Interviewer: A glutamate sits on the helical face of this UrcA family protein from an Alphaproteobacteria bacterium, where both chains of our antibody Fv meet it.

The target sequence is MSRQLTLQATLILFLSAGPSAACDPEEMINELRAQCRDAITSAVTLIEPLKPALAAPDRNTVESKIKEATELCNSDKYSDGYTVTAKLARFIGHLEARSGIAPQL

The starting design is VH: EVQLVESGGGLVQPGRSLTLSCGASGFDFHLYSMHWVRQAPGKGLEWVSGINPDGSRTGYADSVKGRFIISRDNAKNSLYLHMRSLTAEDTALYYCAKFILLFGLDDDDDDYWGQGTLVTVSS VL: QSVLTQPPSVSAAPGQKVAISCSGSTSIFGSDDLSWYQQFPGTAPKLLLYDVNKRASGIPDRFSGSKSGTSATLGITGLQTGDEAVYFCSTFDYSDYKLLFGGGTKLTVL

Here is the predicted structure of the unmutated complex.
């Protein structure tokens, strides 16, 4: 009886911990979302110096992929967001090669 | 609604330090380069510093280089300017600004500027 | 700022047109990352044009822009007294990661 009451009291105490507790699910989701967004940010950072050389069809493709990835990260679809971001980064690499612009690492 | 709110300005003595903050909301802050622009009373616009989306590149006006540090925290949608070794020539209204990205990612084709925070450097 | 050069002032009568020039070095001024701003006293600057000739949201078509070589022009037709303001050109130098402003041009509408 006392072992069950101690376990239940310990469990209730952890569940009643404030929103800043280390096991806070909202904090974990915020971190996952931020990581998803950081991947997009890294890809966007690569495109900035290409802007003067970018023709309209390629600009539209980049724009569409940034929007798609951002919506996926913001909707907590992180795996899909990473997949779109990886395809975008590959496309940017293709644009760098076609334009004769050295890759930025 | 896009908002940029600067804070941290005030009256300081020459040689002291001050940190400005800019809170952003209503847009995907992590996609945009961000800038500090200042305007001394009766003077034109002077770009102070800028930072790219992931913070890997920064730029500074010659007048502030070595004294000012720009930074950002994308998780908090926040932009900062740490100012050291202030002089009377740094007295100005300091704006936080978001400029149009490379493409029309927003529904509006516009820049956004905060209201500015006043920094007065005087003995 | 000696990098982007604007005339300090221009003037014209209501209903007329005016052109405000902006010039710079080939290394800084070579991209189409060129913008124009309007500023009234006591207010933040307002974007008029970006990418040389694209109008920002809500900007009427009597504001126009062009660029040739290292010189850019803001054109304003059908001048109104409400157009009295200071106008700045701006460009971004991706090589040095610097945003540059011209010194500003005060437009007076007589």
């Amino acid at each position: 009886m006392s072992r069950q009451l101690t376990l239940q009291a310990t469990l209730i105490l952890f569940l009643s911990a404030g929103p800043s507790a280390a096991c806070d699910p909202e904090e974990m989701i915020n971190e996952l979302r931020a990581q998803c967004r950081d991947a997009i940010t890294s890809a966007v950072t690569l495109i900035e110096p290409l802007k003067p050389a970018l023709a309209a069809p390629d600009r539209n493709t980049v724009e569409s992929k940034i929007k798609e990835a951002t919506e996926l990260c913001n909707s907590d679809k992180y795996s899909d967001g990473y997949t779109v971001t990886a395809k975008l980064a590959r496309f940017i690499g293709h644009l760098e090669a076609r334009s004769g612009i050295a890759p930025q690492l | 609604e896009v908002q940029l709110v600067e804070s941290g300005g005030g009256l300081v003595q020459p040689g002291r330090s001050l940190t400005l903050s800019c809170g952003a909301s209503g847009f995907d802050f992590h996609l945009y380069s961000m800038h500090w622009v200042r305007q001394a009373p009766g003077k034109g616009l002077e770009w102070v510093s800028g930072i790219n989306p992931d913070g890997s590149r920064t730029g500074y006006a010659d007048s502030v280089k070595g004294r000012f540090i720009i930074s950002r925290d994308n998780a908090k949608n926040s932009l900062y300017l740490h100012m050291r070794s202030l002089t009377a020539e740094d007295t100005a209204l300091y704006y936080c600004a978001k400029f149009i990205l490379l493409f029309g990612l927003d529904d509006d084709d516009d820049d956004y500027w905060g209201q500015g925070t006043l920094v007065t450097v005087s003995s | 700022q000696s990098v982007l050069t604007q005339p300090p002032s221009v003037s014209a009568a209501p209903g007329q047109k005016v052109a405000i020039s902006c010039s710079g070095s080939t290394s800084i001024f070579g991209s189409d990352d060129l913008s124009w701003y309007q500023q009234f006293p006591g207010t933040a600057p307002k974007l008029l044009l970006y990418d040389v000739n694209k109008r920002a949201s809500g900007i009427p078509d009597r504001f126009s822009g062009s660029k040739s070589g290292t010189s850019a022009t803001l054109g304003i037709t059908g001048l109104q007294t409400g157009d009295e303001a200071v106008y700045f050109c701006s460009t971004f130098d991706y090589s040095d990661y610097k945003l540059l402003f011209g010194g500003g041009t005060k437009l007076t509408v007589l």

How should we read this interface?

Designer: Every structure and binding outcome here comes from computational prediction, not measurement. HC and LC mark the antibody's heavy and light chains, each numbered sequentially, and unprefixed residues are the target's. That glutamate is E48. HC S33 hydrogen-bonds to it, while HC P53 and LC Y94 rest against it. Each mutant is compared with its parent, the best design so far.

Interviewer: What does HC P53→E in CDR-H2 do?

Designer: It is predicted to bind far worse. The proline lies against E48, and the mutant has no reliable docked position. A carboxylate beside that glutamate probably brings repulsion.

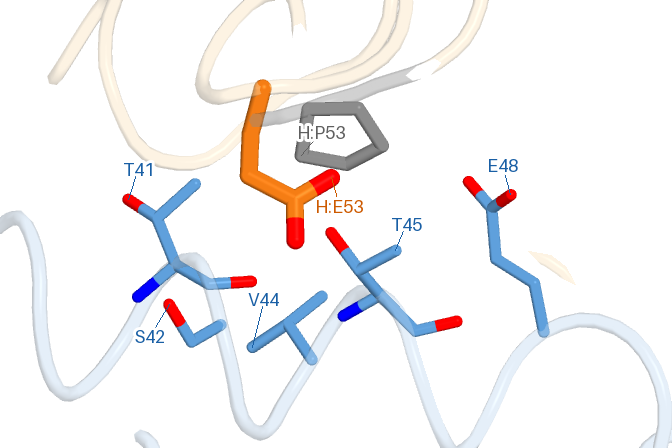
HC P53→E is overlaid on the parent's pose, with the old side chain gray, the new one orange, and target residues including T45 and E48 blue. The close-ups each come from a single predicted structure, whose polar contacts are dashed; the text goes by what most predictions agree on, which may be fewer bonds.

Interviewer: And HC L105→R in CDR-H3?

Designer: Computed binding is essentially unchanged, so the parent stays. Leucine touches E63 and I66, whereas arginine lies against N60 and forms a salt bridge with E63. The charge pair may simply offset the lost hydrophobic contact.

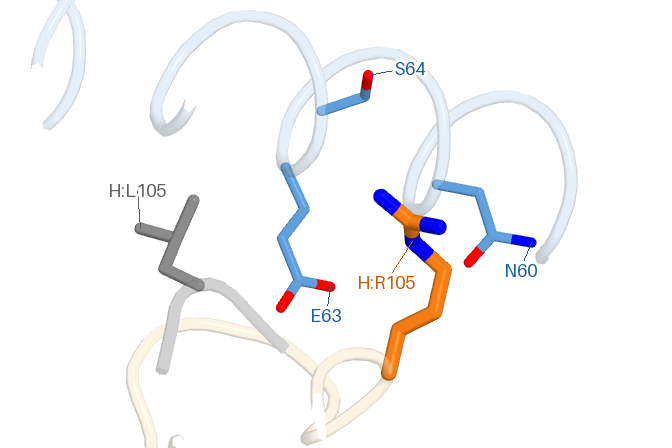
HC L105→R is shown with target N60, E63 and S64.

Interviewer: How about HC S33→D in CDR-H1?

Designer: That swap is predicted to weaken binding. Serine's hydroxyl can donate a hydrogen bond to E48, but a charged aspartate cannot, and it finds no lasting partner. The antibody shifts, gaining a bond from HC N52 to E48 while losing CDR-H1 contacts with R37, T41 and N74.

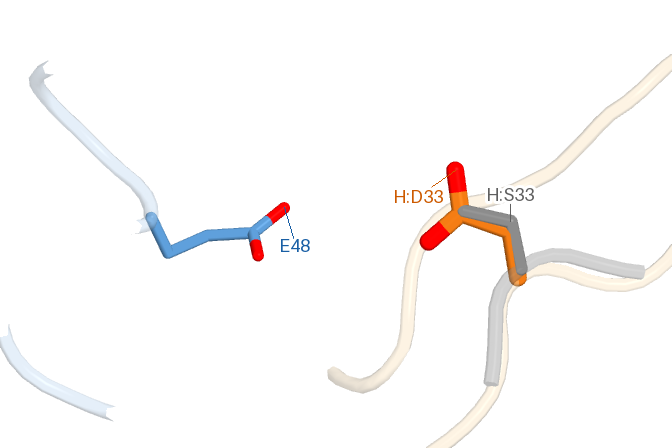
HC S33→D is shown with target E48.

Interviewer: What happens with HC F103→N in CDR-H3?

Designer: Computed binding goes up, and this mutant becomes the parent. Phenylalanine covers L54, R59, V62 and E63, while asparagine makes a backbone hydrogen bond with E63. Neighboring HC L102 now leans on R59 and E63, though LC D51 loses its salt bridge to R59. Perhaps the smaller residue lets the loop settle better.

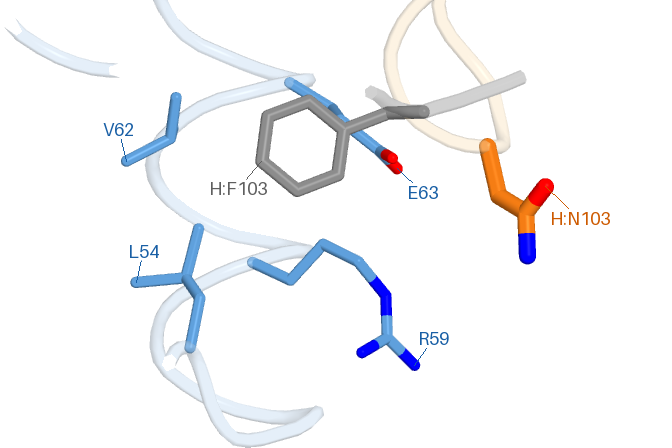
HC F103→N appears beside target L54, R59, V62 and E63.

Interviewer: What about HC L31→F with LC S31→K, in CDR-H1 and CDR-L1?

Designer: The pair is computed to be strongly unfavorable. HC F31 reaches I40 and T70 instead of I66, and LC K31 touches P52 as the serine does. HC D28 also loses its hydrogen bond to N74. The bulky ring may displace its loop, or the lysine may repel nearby K51, but their effects can't be separated.

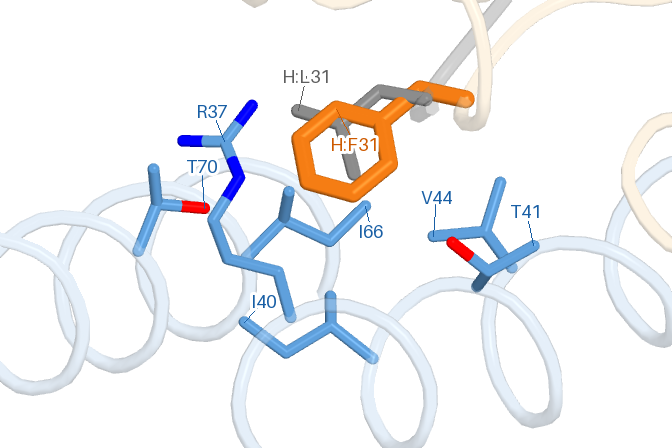
HC L31→F is shown among target residues including I40, I66 and T70.

Interviewer: And HC L31→M alone?

Designer: It is predicted to bind much more weakly. Leucine sits against I66, but the methionine mutant can't be placed with confidence, so there are no new contacts to read. Both are hydrophobic, which suggests that shape matters too.

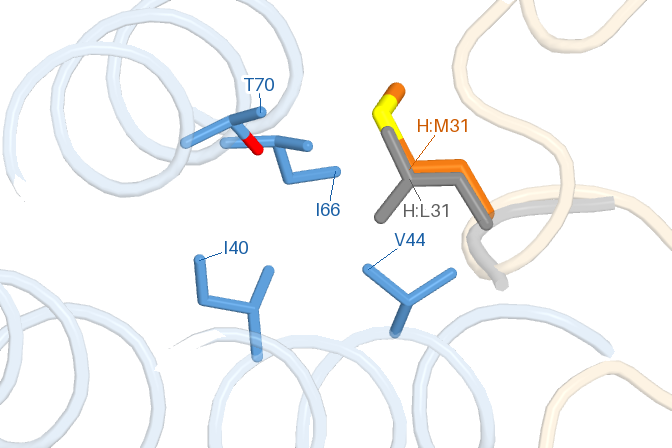
HC L31→M appears with target I40, V44, I66 and T70.

Interviewer: What does LC Y97→S do in CDR-L3?

Designer: Computed binding goes down. The tyrosine only grazes E48, and serine makes no consistent contact. LC Y94 also comes away from E48, so the ring may support its neighbor. Regaining the bridge from LC D51 to R59 apparently doesn't compensate.

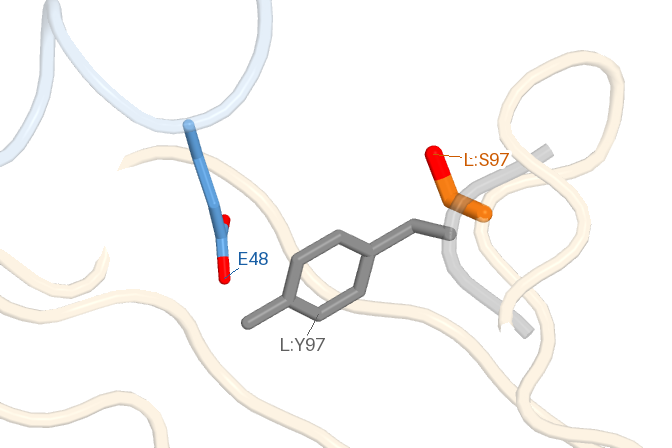
LC Y97→S is shown with target E48.

Interviewer: How does HC L31→I fare?

Designer: This mutant is predicted to bind more tightly and becomes the parent. Isoleucine keeps I66 and adds V44. HC H30 gains contact with I40, and HC L101 replaces HC L105 against I66. Branching closer to the backbone seems to fit this hydrophobic patch better than leucine's shape or methionine's flexible chain.

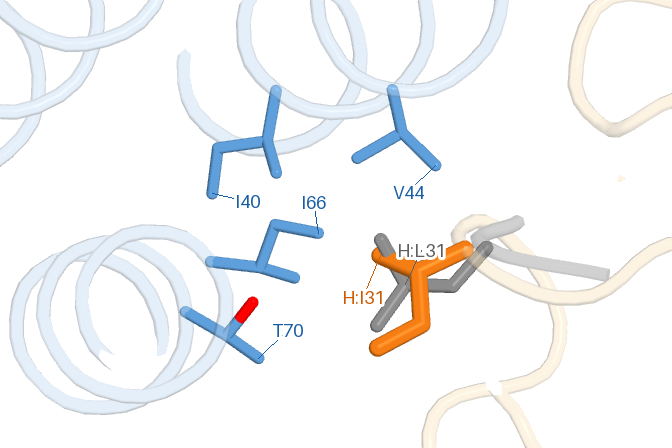
HC L31→I appears with target I40, V44, I66 and T70.

Interviewer: And HC I31→R?

Designer: Computed binding goes down sharply. Isoleucine nestles against V44 and I66, while arginine leaves no dependable model of the complex. A long, charged side chain is probably costly to bury there.

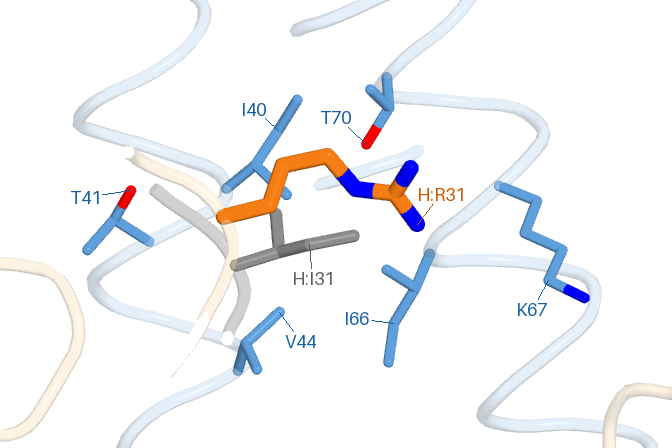
HC I31→R is overlaid on the parent's pose near target V44, I66 and K67.

Interviewer: What about LC K54→D in CDR-L2?

Designer: It is predicted to bind about as well as the parent and isn't kept. The lysine lies near R59 in the starting design, so reversing its charge might seem useful. But it has no stable contact in the current parent, and aspartate makes none either.

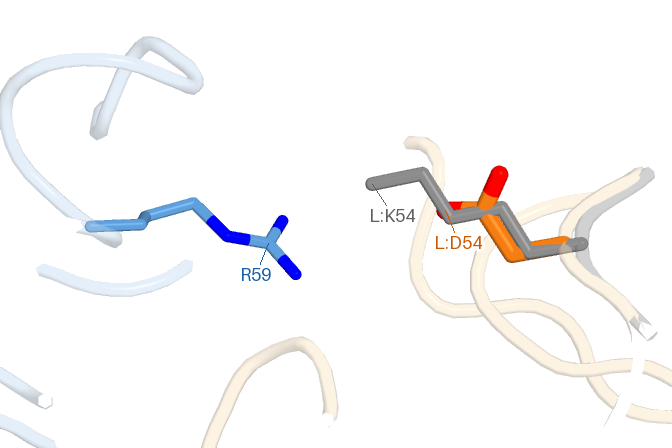
LC K54→D is shown with target R59.

Interviewer: What comes of HC I100→G with HC D107→S, both in CDR-H3?

Designer: Together they are predicted to strengthen binding, and both carry forward. Neither original residue holds the target, nor does the glycine, and the serine just brushes E63. Their neighbors change: HC L101 gains E63 and K67, while HC L102 trades V62 and E63 for I47. Glycine may let the loop rearrange, and serine removes a negative charge near E63, but neither can be credited alone.

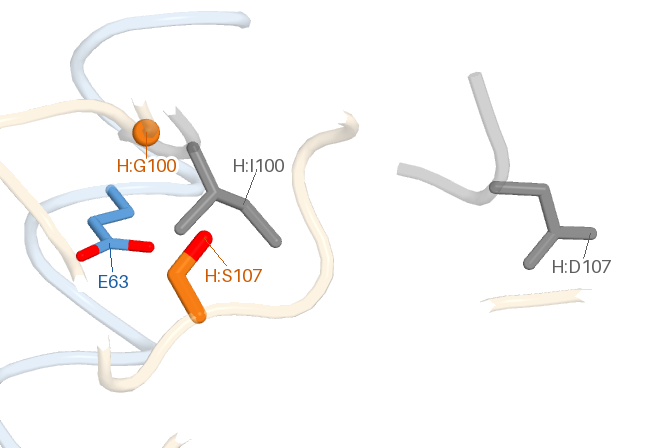
HC I100→G and HC D107→S are shown with target E63.

Interviewer: And HC D28→F with HC H30→F in CDR-H1?

Designer: That mutant is predicted to bind far worse. HC F28 lies against T70, E71 and N74 but lacks aspartate's hydrogen bond to N74. HC F30 touches R37, I40 and T70 without histidine's bonds to T41. HC I31 also loses V44. The added nonpolar contact seems a poor exchange.

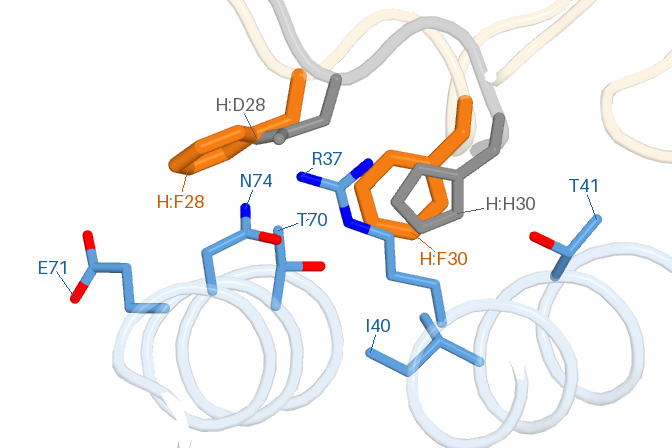
HC D28→F and HC H30→F appear with target residues including R37, T41, T70 and N74.

Interviewer: What does HC H30→F do by itself?

Designer: It is computed to be roughly neutral, so the parent stays. The ring keeps R37 and the backbone bond with T41, and new contacts with I40 and T70 may balance the lost side-chain bond. That points to HC D28→F, alone or in combination, as the double mutant's problem.

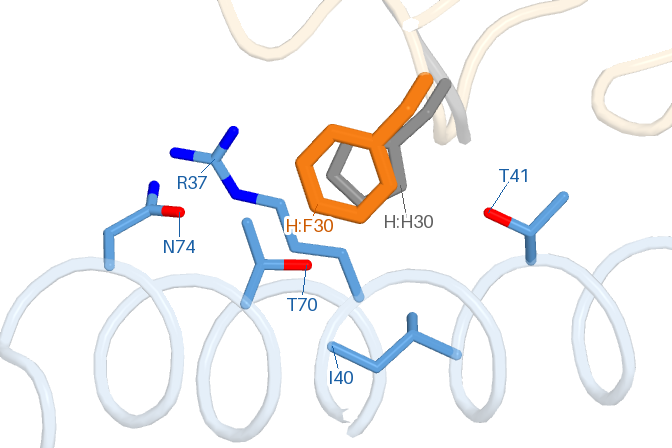
HC H30→F is shown with target residues including R37, I40, T41 and T70.

Interviewer: How about HC L101→F in CDR-H3?

Designer: The swap is computed to be unfavorable. Leucine spans E63, I66 and K67, whereas phenylalanine moves to V44 and makes a backbone hydrogen bond with K51. HC L102 and HC N103 lose their contacts with E48, and HC D106 loses its salt bridge to K51. The larger ring appears to reorganize the loop.

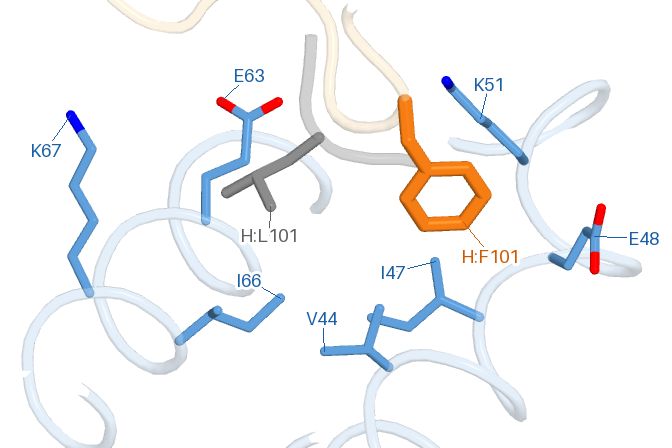
HC L101→F appears among target residues including V44, K51, E63, I66 and K67.

Interviewer: And HC S33→L?

Designer: It is predicted to weaken binding greatly. Leucine's side chain can't hydrogen-bond to E48 and finds no steady contact instead, while HC L101 comes off E63 and K67. Together with the aspartate result, this suggests a need for a small hydrogen-bond donor.

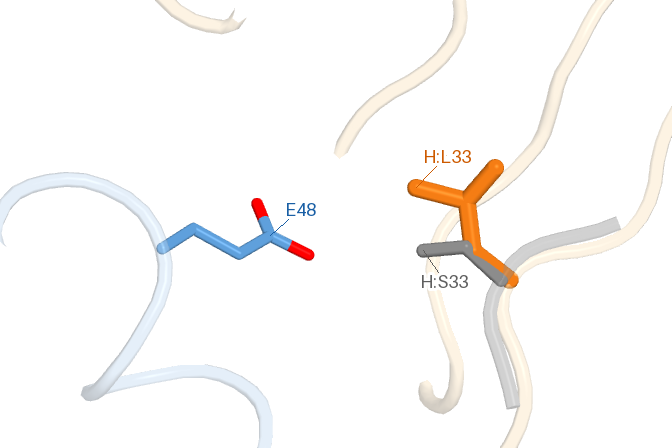
HC S33→L is shown with target E48.

Interviewer: What about HC S56→T in CDR-H2 with HC N103→Q?

Designer: The pair is predicted to bind more weakly. Serine and threonine both merely skim T45. The asparagine hydrogen-bonds to E48 in this parent, but glutamine only grazes R59, and HC L101 loses E63 and K67. The longer amide is the likelier cause, though the swaps aren't isolated.

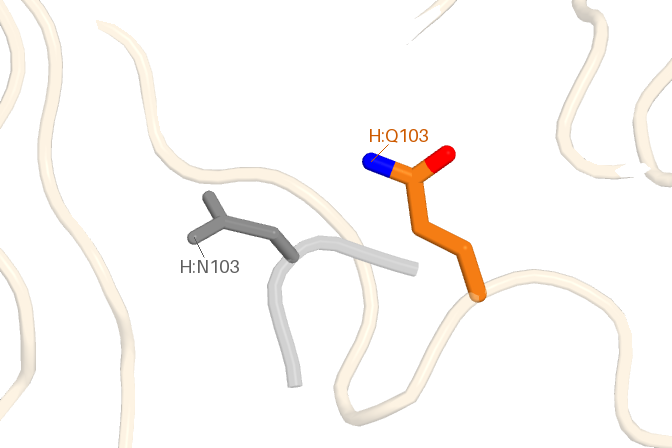
HC N103→Q is shown with no target residue close enough to draw.

Interviewer: Which design comes out best overall?

Designer: The one carrying HC L31→I, HC I100→G, HC F103→N and HC D107→S, with the light chain unchanged. It is predicted to bind far better than the starting design, and its interface is modelled with confidence.

Its sequence is VH: EVQLVESGGGLVQPGRSLTLSCGASGFDFHIYSMHWVRQAPGKGLEWVSGINPDGSRTGYADSVKGRFIISRDNAKNSLYLHMRSLTAEDTALYYCAKFGLLNGLDSDDDDYWGQGTLVTVSS VL: QSVLTQPPSVSAAPGQKVAISCSGSTSIFGSDDLSWYQQFPGTAPKLLLYDVNKRASGIPDRFSGSKSGTSATLGITGLQTGDEAVYFCSTFDYSDYKLLFGGGTKLTVL

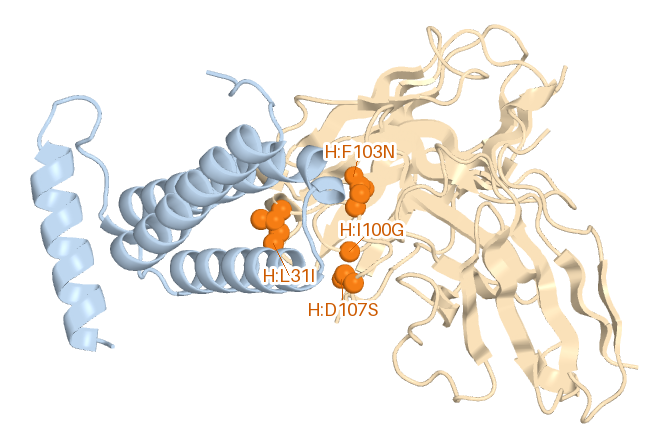
The final complex shows the target in pale blue and the binder in pale orange, with side chains that differ from the start as orange spheres.

Interviewer: So what does this target want from a binder?

Designer: The predictions favor small, neutral hydrogen-bond donors at E48, namely HC S33 and HC N103, with HC L102 and LC Y94 packed alongside. They favor branched aliphatic side chains around I66: HC I31, which also reaches V44, and HC L101. Polar contacts surround these, with hydrogen bonds from HC D28 to N74, HC H30 to T41 and HC D54 to T45, and salt bridges from HC D106 to K51 and R59 and from HC D109 to K67.

They also favor keeping HC P53 and LC Y97, and tolerate phenylalanine at HC position 30. They argue against acids beside E48, bulk at HC position 33, long or charged side chains at HC position 31, and phenylalanine at HC positions 101, 103 and probably 28.